# Reading an antibody interface on MLP328

A tryptophan sits on a loop of MLP-like protein 328 (MLP328) from Arabidopsis thaliana, beside a stretch of strands flanked by helices. This surface is our target site, and the binder is an antibody Fv. All structures and binding effects here are inferred by computation rather than observed.

Target sequence: MATSGTYVTEVPLKGSAEKHYKRWRSENHLFPDAIGHHIQGVTIHDGEWDSHGAIKIWNYTCDGKPEVFKERREIDDENMAVTFRGLEGHVMEQLKVYDVIFQFIQKSPDDIICKITMIWEKQNDDMPEPSNYMKFVKSLAADMDDHVLKA

Starting antibody: VH: EVQLVQSGAEVKKPGSSVKVSCKASGGTFSSYAIGWVRQAPGQGLEWMGGIIPIFGTADYAQKFQGRVTITADESTTTAYMELSGLTSDDTAVYYCAREGDYWYAMDVWGQGTTVTVSS VL: EIVLTQSPDFQSVTPKEKVTITCRASQSIGSSLHWYQQKPDQPPKLLIKYASQSFSGVPSRFSGSGSGTDFTLTINGLEAEDAGTYYCHQSSSLPYTFGPGTKVDIK

Backbone model:
Amino acid sequence: MATSGTYVTEVPLKGSAEKHYKRWRSENHLFPDAIGHHIQGVTIHDGEWDSHGAIKIWNYTCDGKPEVFKERREIDDENMAVTFRGLEGHVMEQLKVYDVIFQFIQKSPDDIICKITMIWEKQNDDMPEPSNYMKFVKSLAADMDDHVLKA
Amino acid sequence: EVQLVQSGAEVKKPGSSVKVSCKASGGTFSSYAIGWVRQAPGQGLEWMGGIIPIFGTADYAQKFQGRVTITADESTTTAYMELSGLTSDDTAVYYCAREGDYWYAMDVWGQGTTVTVSS
Amino acid sequence: EIVLTQSPDFQSVTPKEKVTITCRASQSIGSSLHWYQQKPDQPPKLLIKYASQSFSGVPSRFSGSGSGTDFTLTINGLEAEDAGTYYCHQSSSLPYTFGPGTKVDIK
């Protein structure tokens, strides 16, 4: 059983990489309206909605259980990538490292890929690998797709 | 059904401290914030700070930074607010409220604890 | 920190009439604005969450609208039991803040 690792996946999306990136980079306050059965709330702890280094608190439901998560984000506009670095929360009881990178890549005029990279390390050998959290973040990207097209 | 029950009214001397408890029942304690809101006589609502129990650390409004300590005990599902260096300006009703299962709206409120600081 | 202002400070209204209360945020808060009713000697009661979503058990005469910086609470057909003070509250960024309140009386 691996104690640390990296998961990588790609989620095909439609439309503009810039609009999808903007949603994840700067517009997290729209998530509860768009995908409220996954994300029930997002609050700025430090910084602004669009700030590099901002700290945000997320309320979400994963596998039918309500959870809370505090992250610090890093913005890479050149690559249209945002990194959420785990600080505190239910996931951090399982993992001592939990960093999730969302990168939006334009493949054609109407087709994009959201590349999701999850860097993780378990709190201890008894903890499960975070495959449930990878499945969860994939579903967030997939379900947000329709709501970015409407905006 | 979630309920918040607070400790009873207190009369305090200037310079002392008060610690108010907020016992939660009928819900999931660890995942949601407990906020503290006070209301001086004839005045509006003032957010003092809050805690999400699983984080173990609290956040405070600037006005109260350094004077207020908010904690939570998951084993007893009880949150606490301690305010030090009391003056007559701290005479108020102190509420705890759960920032609900969804969207941080304060959906459940305690009954309030009257703190009177006599000069 | 985000400042909320409310208008008007006070409103005296004939029963069955429409009440409109506004809340303005000092910066965009999306839809992370909530409305509470407080009657004398009682804790506040949640009415509207996330700008426009009615909380469970709240009469249909209460509705909310707005996003960004400008928000409105509407009481469509005021009843005597609606007298009290109404507060807006933002959860967009810490520290959370309340508006100063709007007192509504029956004329």

Antibody residues are labelled heavy or light, and numbering runs sequentially along each chain. At the start, light CDR3 hydrogen-bonds to target Trp49, Thr43 and Ile44, while heavy CDR2 covers target Ile57 and Val68. Each mutant is built on the running best, initially this design, and compared with it.

## The light loops and their heavy neighbours

Does the mutant with heavy Ala105Gly and light Ser31Arg show enhanced predicted affinity over the running best?

Result: No, greatly diminished. Heavy Ala105 has no steady target contact, and light Ser31 only grazes target Asp33. The mutant cannot be placed reliably on the target, so contacts cannot tell us which edit is responsible.

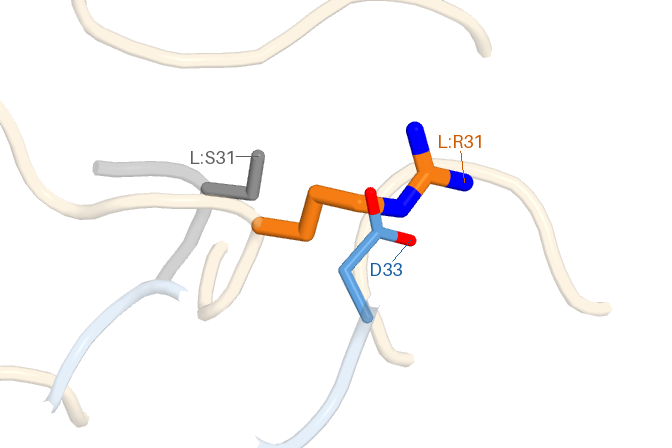
Light Ser31Arg is shown with target Asp33, with the old side chain gray, the new one orange and the target blue. Each close-up shows one of several predicted models, with close polar atoms joined by dashes; the discussion ignores those that don't recur across predictions.

Are heavy Ile52Trp and Ile54Asn, with light Ser93Leu and Leu94Trp, predicted to enhance binding?

Result: No, they sharply reduce it. Originally, heavy Ile52 rests on target Ile57 and Val68, and heavy Ile54 on target His90 and Glu93. The two light residues lie along target Thr43 to His45. No dependable binding arrangement emerges afterwards, perhaps because several fitted surfaces change shape at once.

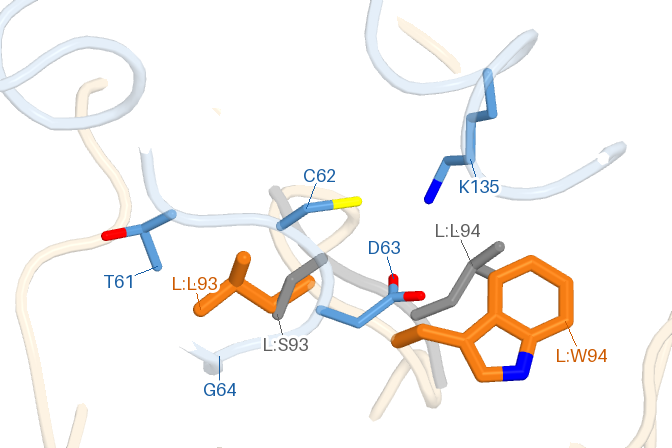
Light Leu94Trp and Ser93Leu appear with target Thr61, Cys62, Asp63, Gly64 and Lys135, the old binder overlaid on the new pose.

## Heavy positions behind the contact surface

What is the predicted effect of heavy Ala105Tyr, Met106Phe and Val108Tyr on binding?

Result: Strongly negative. None of the original residues touches the target steadily, yet the mutant's placement becomes uncertain. Three aromatic rings may crowd the base of heavy CDR3.

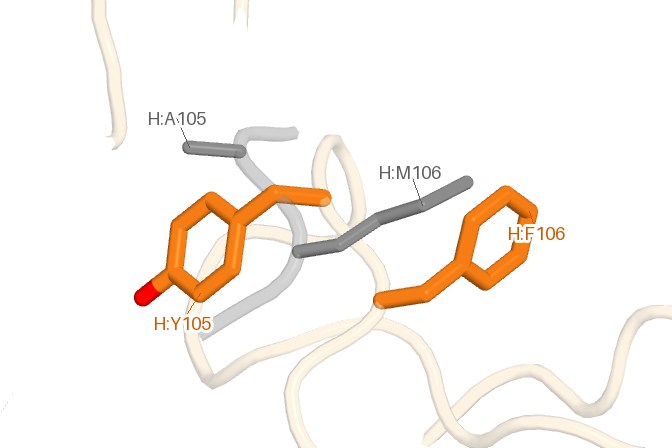
Heavy Ala105Tyr and Met106Phe are shown, with no target residue near enough to draw.

Do heavy Ala33Trp and Ala105Gly give enhanced computed affinity?

Result: No, greatly diminished. Neither alanine has a lasting target contact, and the mutant yields no trustworthy complex, leaving the cause unclear. The starting design remains the running best.

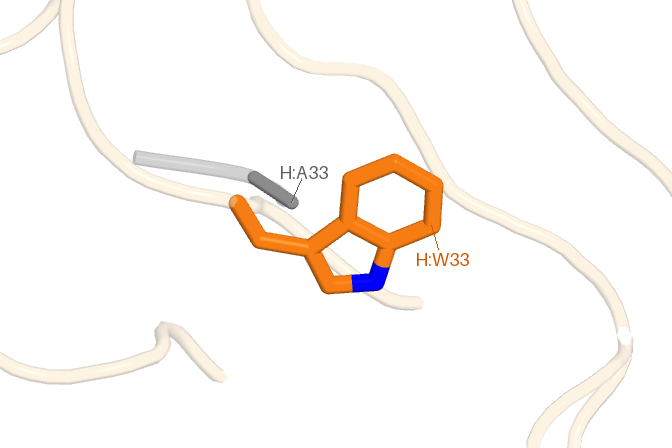
Heavy Ala33Trp is shown, with no target residue within drawing range.

## The rim of the site

Are heavy Ser30Arg and Ala105Gly, with light Ser32Tyr and Ser93Arg, expected to enhance binding?

Result: Yes, they enhance it. Heavy Ser30 only brushes target His90, whereas arginine forms a salt bridge with target Glu93. Light Arg93 keeps the serine's packing on target Ile44, adding a salt bridge to target Glu48 and a hydrogen bond to the target Gly47 backbone. Long, positive side chains plausibly suit these acidic edges.

Light position 32, previously out of steady contact, now lays a ring against target His29, Pro32 and Val42 and hydrogen-bonds to that valine's backbone. Heavy position 105 still has no steady contact. No edit can take sole credit, and all four carry forward.

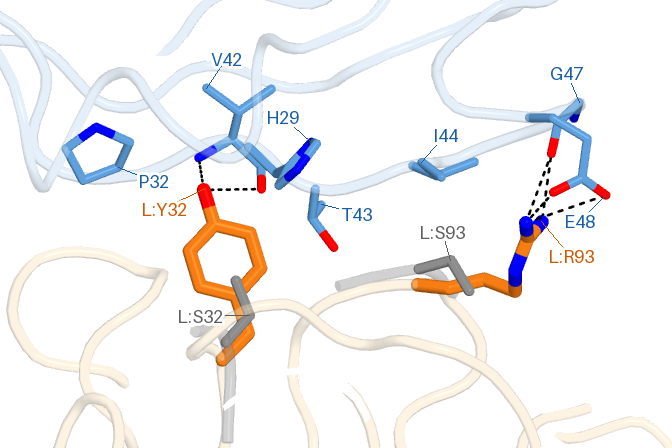
Light Ser93Arg and Ser32Tyr appear with target His29, Pro32, Val42, Thr43, Ile44, Gly47 and Glu48.

What is the modelled effect of light Tyr32Ser and Arg93Ser on binding?

Result: Slightly negative. Restoring the serines removes the tyrosine's contacts and the arginine's bonds to target Gly47 and Glu48. The pair seems to help modestly, and the running best keeps both larger residues.

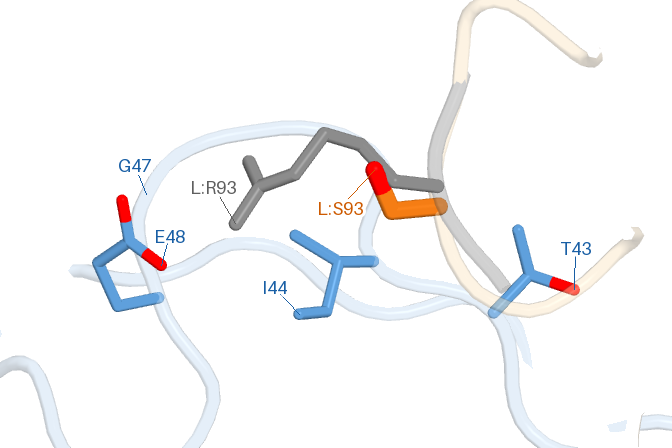
Light Arg93Ser is shown with target Thr43, Ile44, Gly47 and Glu48.

Does the mutant with heavy Arg30Ser, heavy Gly50Trp and light Arg93Ser show enhanced predicted affinity?

Result: No, slightly diminished. The salt bridges to target Glu93 and Glu48 disappear. Heavy Trp50 reaches target Ile57, which the glycine does not, and this may offset part of the loss. The running best stands.

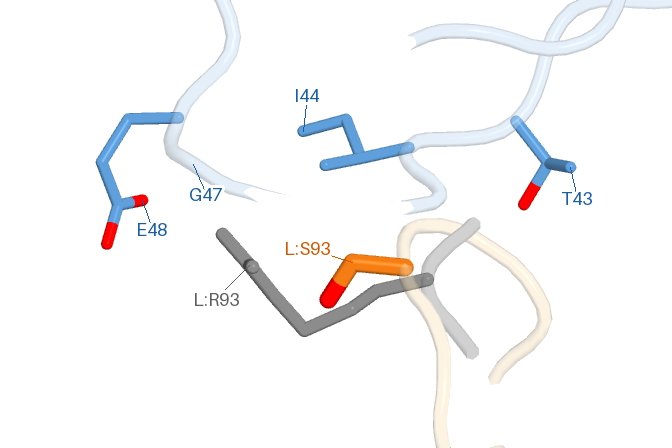
This mutant's light Arg93Ser appears beside target Thr43, Ile44, Gly47 and Glu48.

## The base of heavy CDR3 and the CDR1 loops

Is heavy Glu99Phe predicted to enhance binding?

Result: No, it probably reduces it. Neither side chain contacts the target steadily. Elsewhere, some contacts form and others vanish, including the hydrogen bond from heavy Ser31 to target His90. These shifts give no clear explanation, and the edit is dropped.

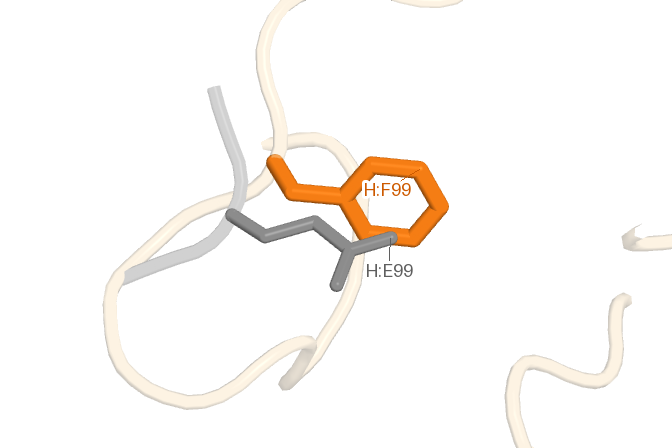
Heavy Glu99Phe is shown, with no target residue close enough to include.

What is the computed effect of heavy Ser31Thr and light Gly30Tyr on binding?

Result: Positive. Heavy Thr31 retains the hydrogen bond to target His90 and, with one more methyl group, packs against target Pro66, Glu67 and His90. Light Tyr30 meets target His29 and Trp49, where glycine offers no side chain. Added packing at both ends of the site may explain the gain, and both edits join the running best.

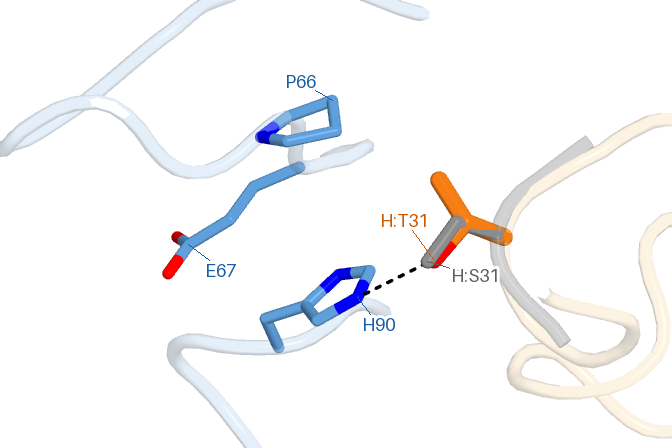
Heavy Ser31Thr appears with target Pro66, Glu67 and His90.

## Heavy CDR3 and CDR2 across the helix and strands

Do heavy Glu99Tyr, Asp101Pro and Trp103Arg give enhanced predicted affinity?

Result: Yes, enhanced. Heavy Trp103 leans on target Asn59. Arginine instead forms a salt bridge with target Asp33, packs against target Pro32 and hydrogen-bonds to that proline's backbone. Heavy Pro101 gains a contact with target Gln40, while heavy position 99 still has no steady partner.

Removing two negative charges and adding a positive one may suit the acidic helix, and proline may steady the loop. All three edits carry forward, their individual shares unknown.

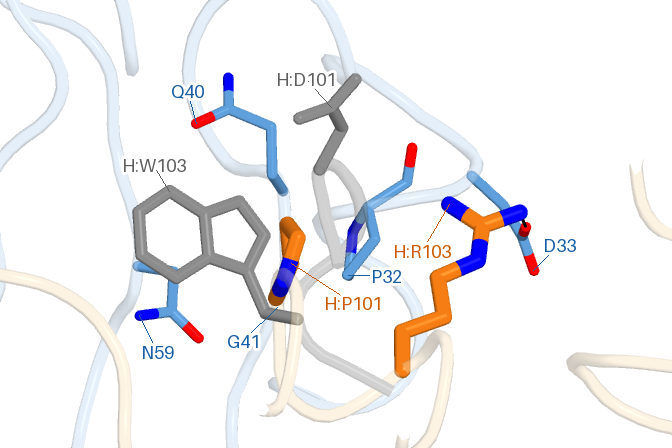
Heavy Trp103Arg and Asp101Pro appear with target Pro32, Asp33, Gln40, Gly41 and Asn59, the old binder overlaid on the new pose.

Are heavy Tyr102Thr and Tyr104Trp expected to enhance binding?

Result: No, it is essentially unaltered. Neither tyrosine holds a steady contact in the running best. Heavy Thr102 now touches target Gln40, and heavy Trp104 touches target Pro32, but heavy Arg103 trades that proline for target Thr43 and Asn59. Gains and losses may cancel, and neither edit is kept.

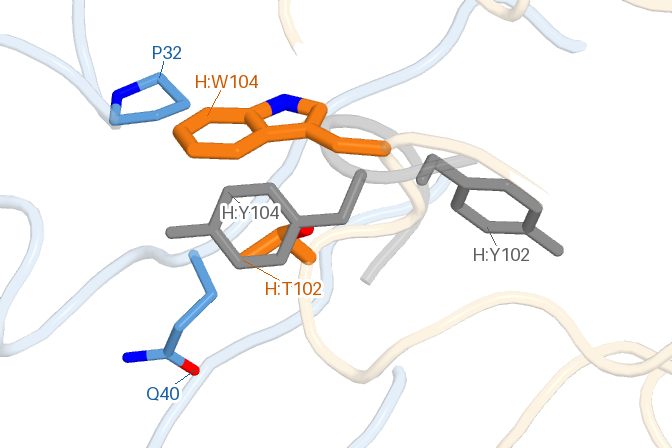
Heavy Tyr102Thr and Tyr104Trp appear with target Pro32 and Gln40, the old binder overlaid on the new pose.

What is the predicted effect of heavy Thr28Glu and Tyr104Trp on binding?

Result: Roughly neutral. Both positions begin without steady contacts. Heavy Glu28 skims target Pro66, and heavy Trp104 settles against target Gly41, Thr43 and Ile57, while heavy Ile54 loses touch with target Gly89. New contacts need not mean a better design, and the running best is unchanged.

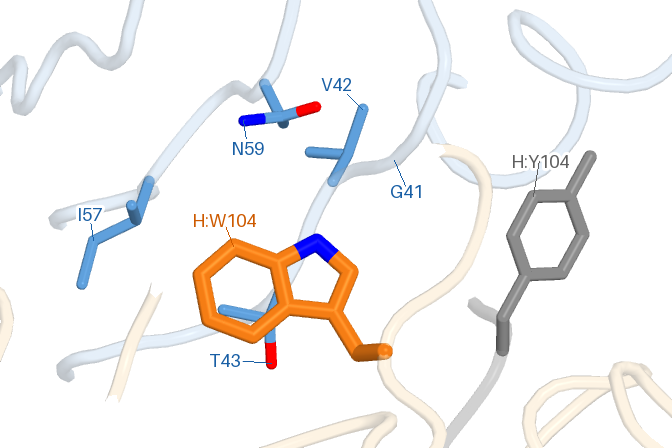
Heavy Tyr104Trp is shown with target Gly41, Val42, Thr43, Ile57 and Asn59.

Does the heavy Phe55Gln mutant show enhanced modelled affinity?

Result: No, greatly diminished. The phenylalanine nestles among target Ile57, Val68, Phe69, Lys70, Glu88 and Gly89. Glutamine retains only target Lys70 and Glu88, and heavy Arg103 also loses its salt bridge. This lone edit suggests that a flexible, polar amide cannot replace a flat, nonpolar ring on this patch. Phenylalanine stays.

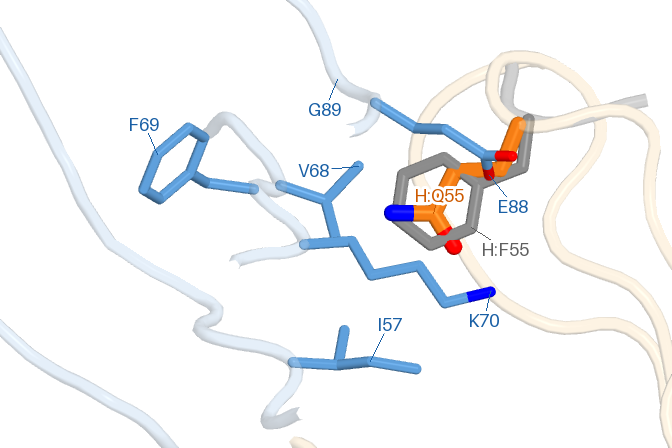
Heavy Phe55Gln appears with target Ile57, Val68, Phe69, Lys70, Glu88 and Gly89.

Is heavy Tyr102Thr alone predicted to enhance binding?

Result: No, it stays about the same. Threonine again gains a contact with target Gln40 that the tyrosine lacks, while heavy Arg103 again leaves target Pro32. That shift therefore does not require tryptophan at heavy position 104. The edit is not kept.

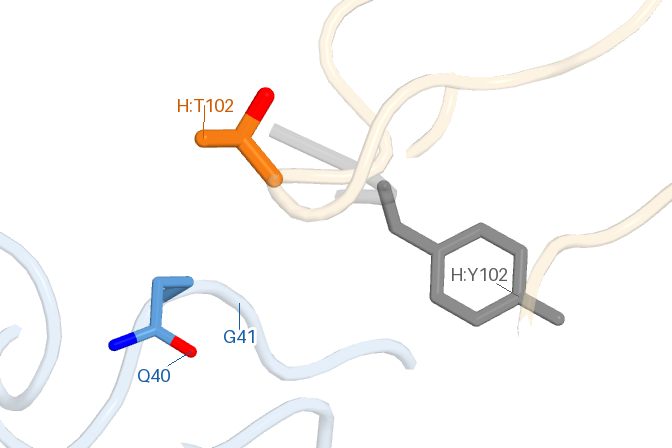
Heavy Tyr102Thr appears with target Gln40 and Gly41, the old binder overlaid on the new pose.

## The whole interface

The overall best carries heavy Ser30Arg, Ser31Thr, Glu99Tyr, Asp101Pro, Trp103Arg and Ala105Gly, with light Gly30Tyr, Ser32Tyr and Ser93Arg. It is predicted to bind far better than the start, through a confidently modelled interface.

Final antibody: VH: EVQLVQSGAEVKKPGSSVKVSCKASGGTFRTYAIGWVRQAPGQGLEWMGGIIPIFGTADYAQKFQGRVTITADESTTTAYMELSGLTSDDTAVYYCARYGPYRYGMDVWGQGTTVTVSS VL: EIVLTQSPDFQSVTPKEKVTITCRASQSIYSYLHWYQQKPDQPPKLLIKYASQSFSGVPSRFSGSGSGTDFTLTINGLEAEDAGTYYCHQSSRLPYTFGPGTKVDIK

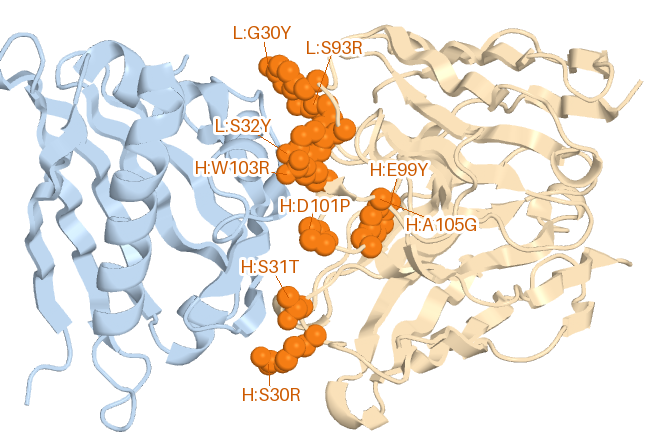
The whole final complex shows the target in pale blue and the binder in pale orange, with side chains that differ from the start as orange spheres.

The predictions favor a nonpolar anchor over target Ile57 and Val68. The clearest evidence is for the ring of heavy Phe55, which sits alongside heavy Ile52 and Ile54. Light Ser91, Ser92 and Leu94 keep backbone hydrogen bonds along target Thr43 and Ile44.

Around this core, they favor arginines at heavy 30, heavy 103 and light 93, facing target Glu93, Asp33 and Glu48 respectively. They also favor tyrosines at light 30 and 32 near target His29, threonine at heavy 31 beside target His90, and proline at heavy 101 against target Gln40. These preferences all rest on grouped edits. The substitutions tried at heavy 102 and 104 make little difference.

The predictions argue against trading the ring of heavy Phe55 for a polar side chain, or reshaping heavy CDR2 and light CDR3 together. They also suggest caution with bulky rings at heavy 33, 105, 106 and 108, which appear only in combinations that fare far worse.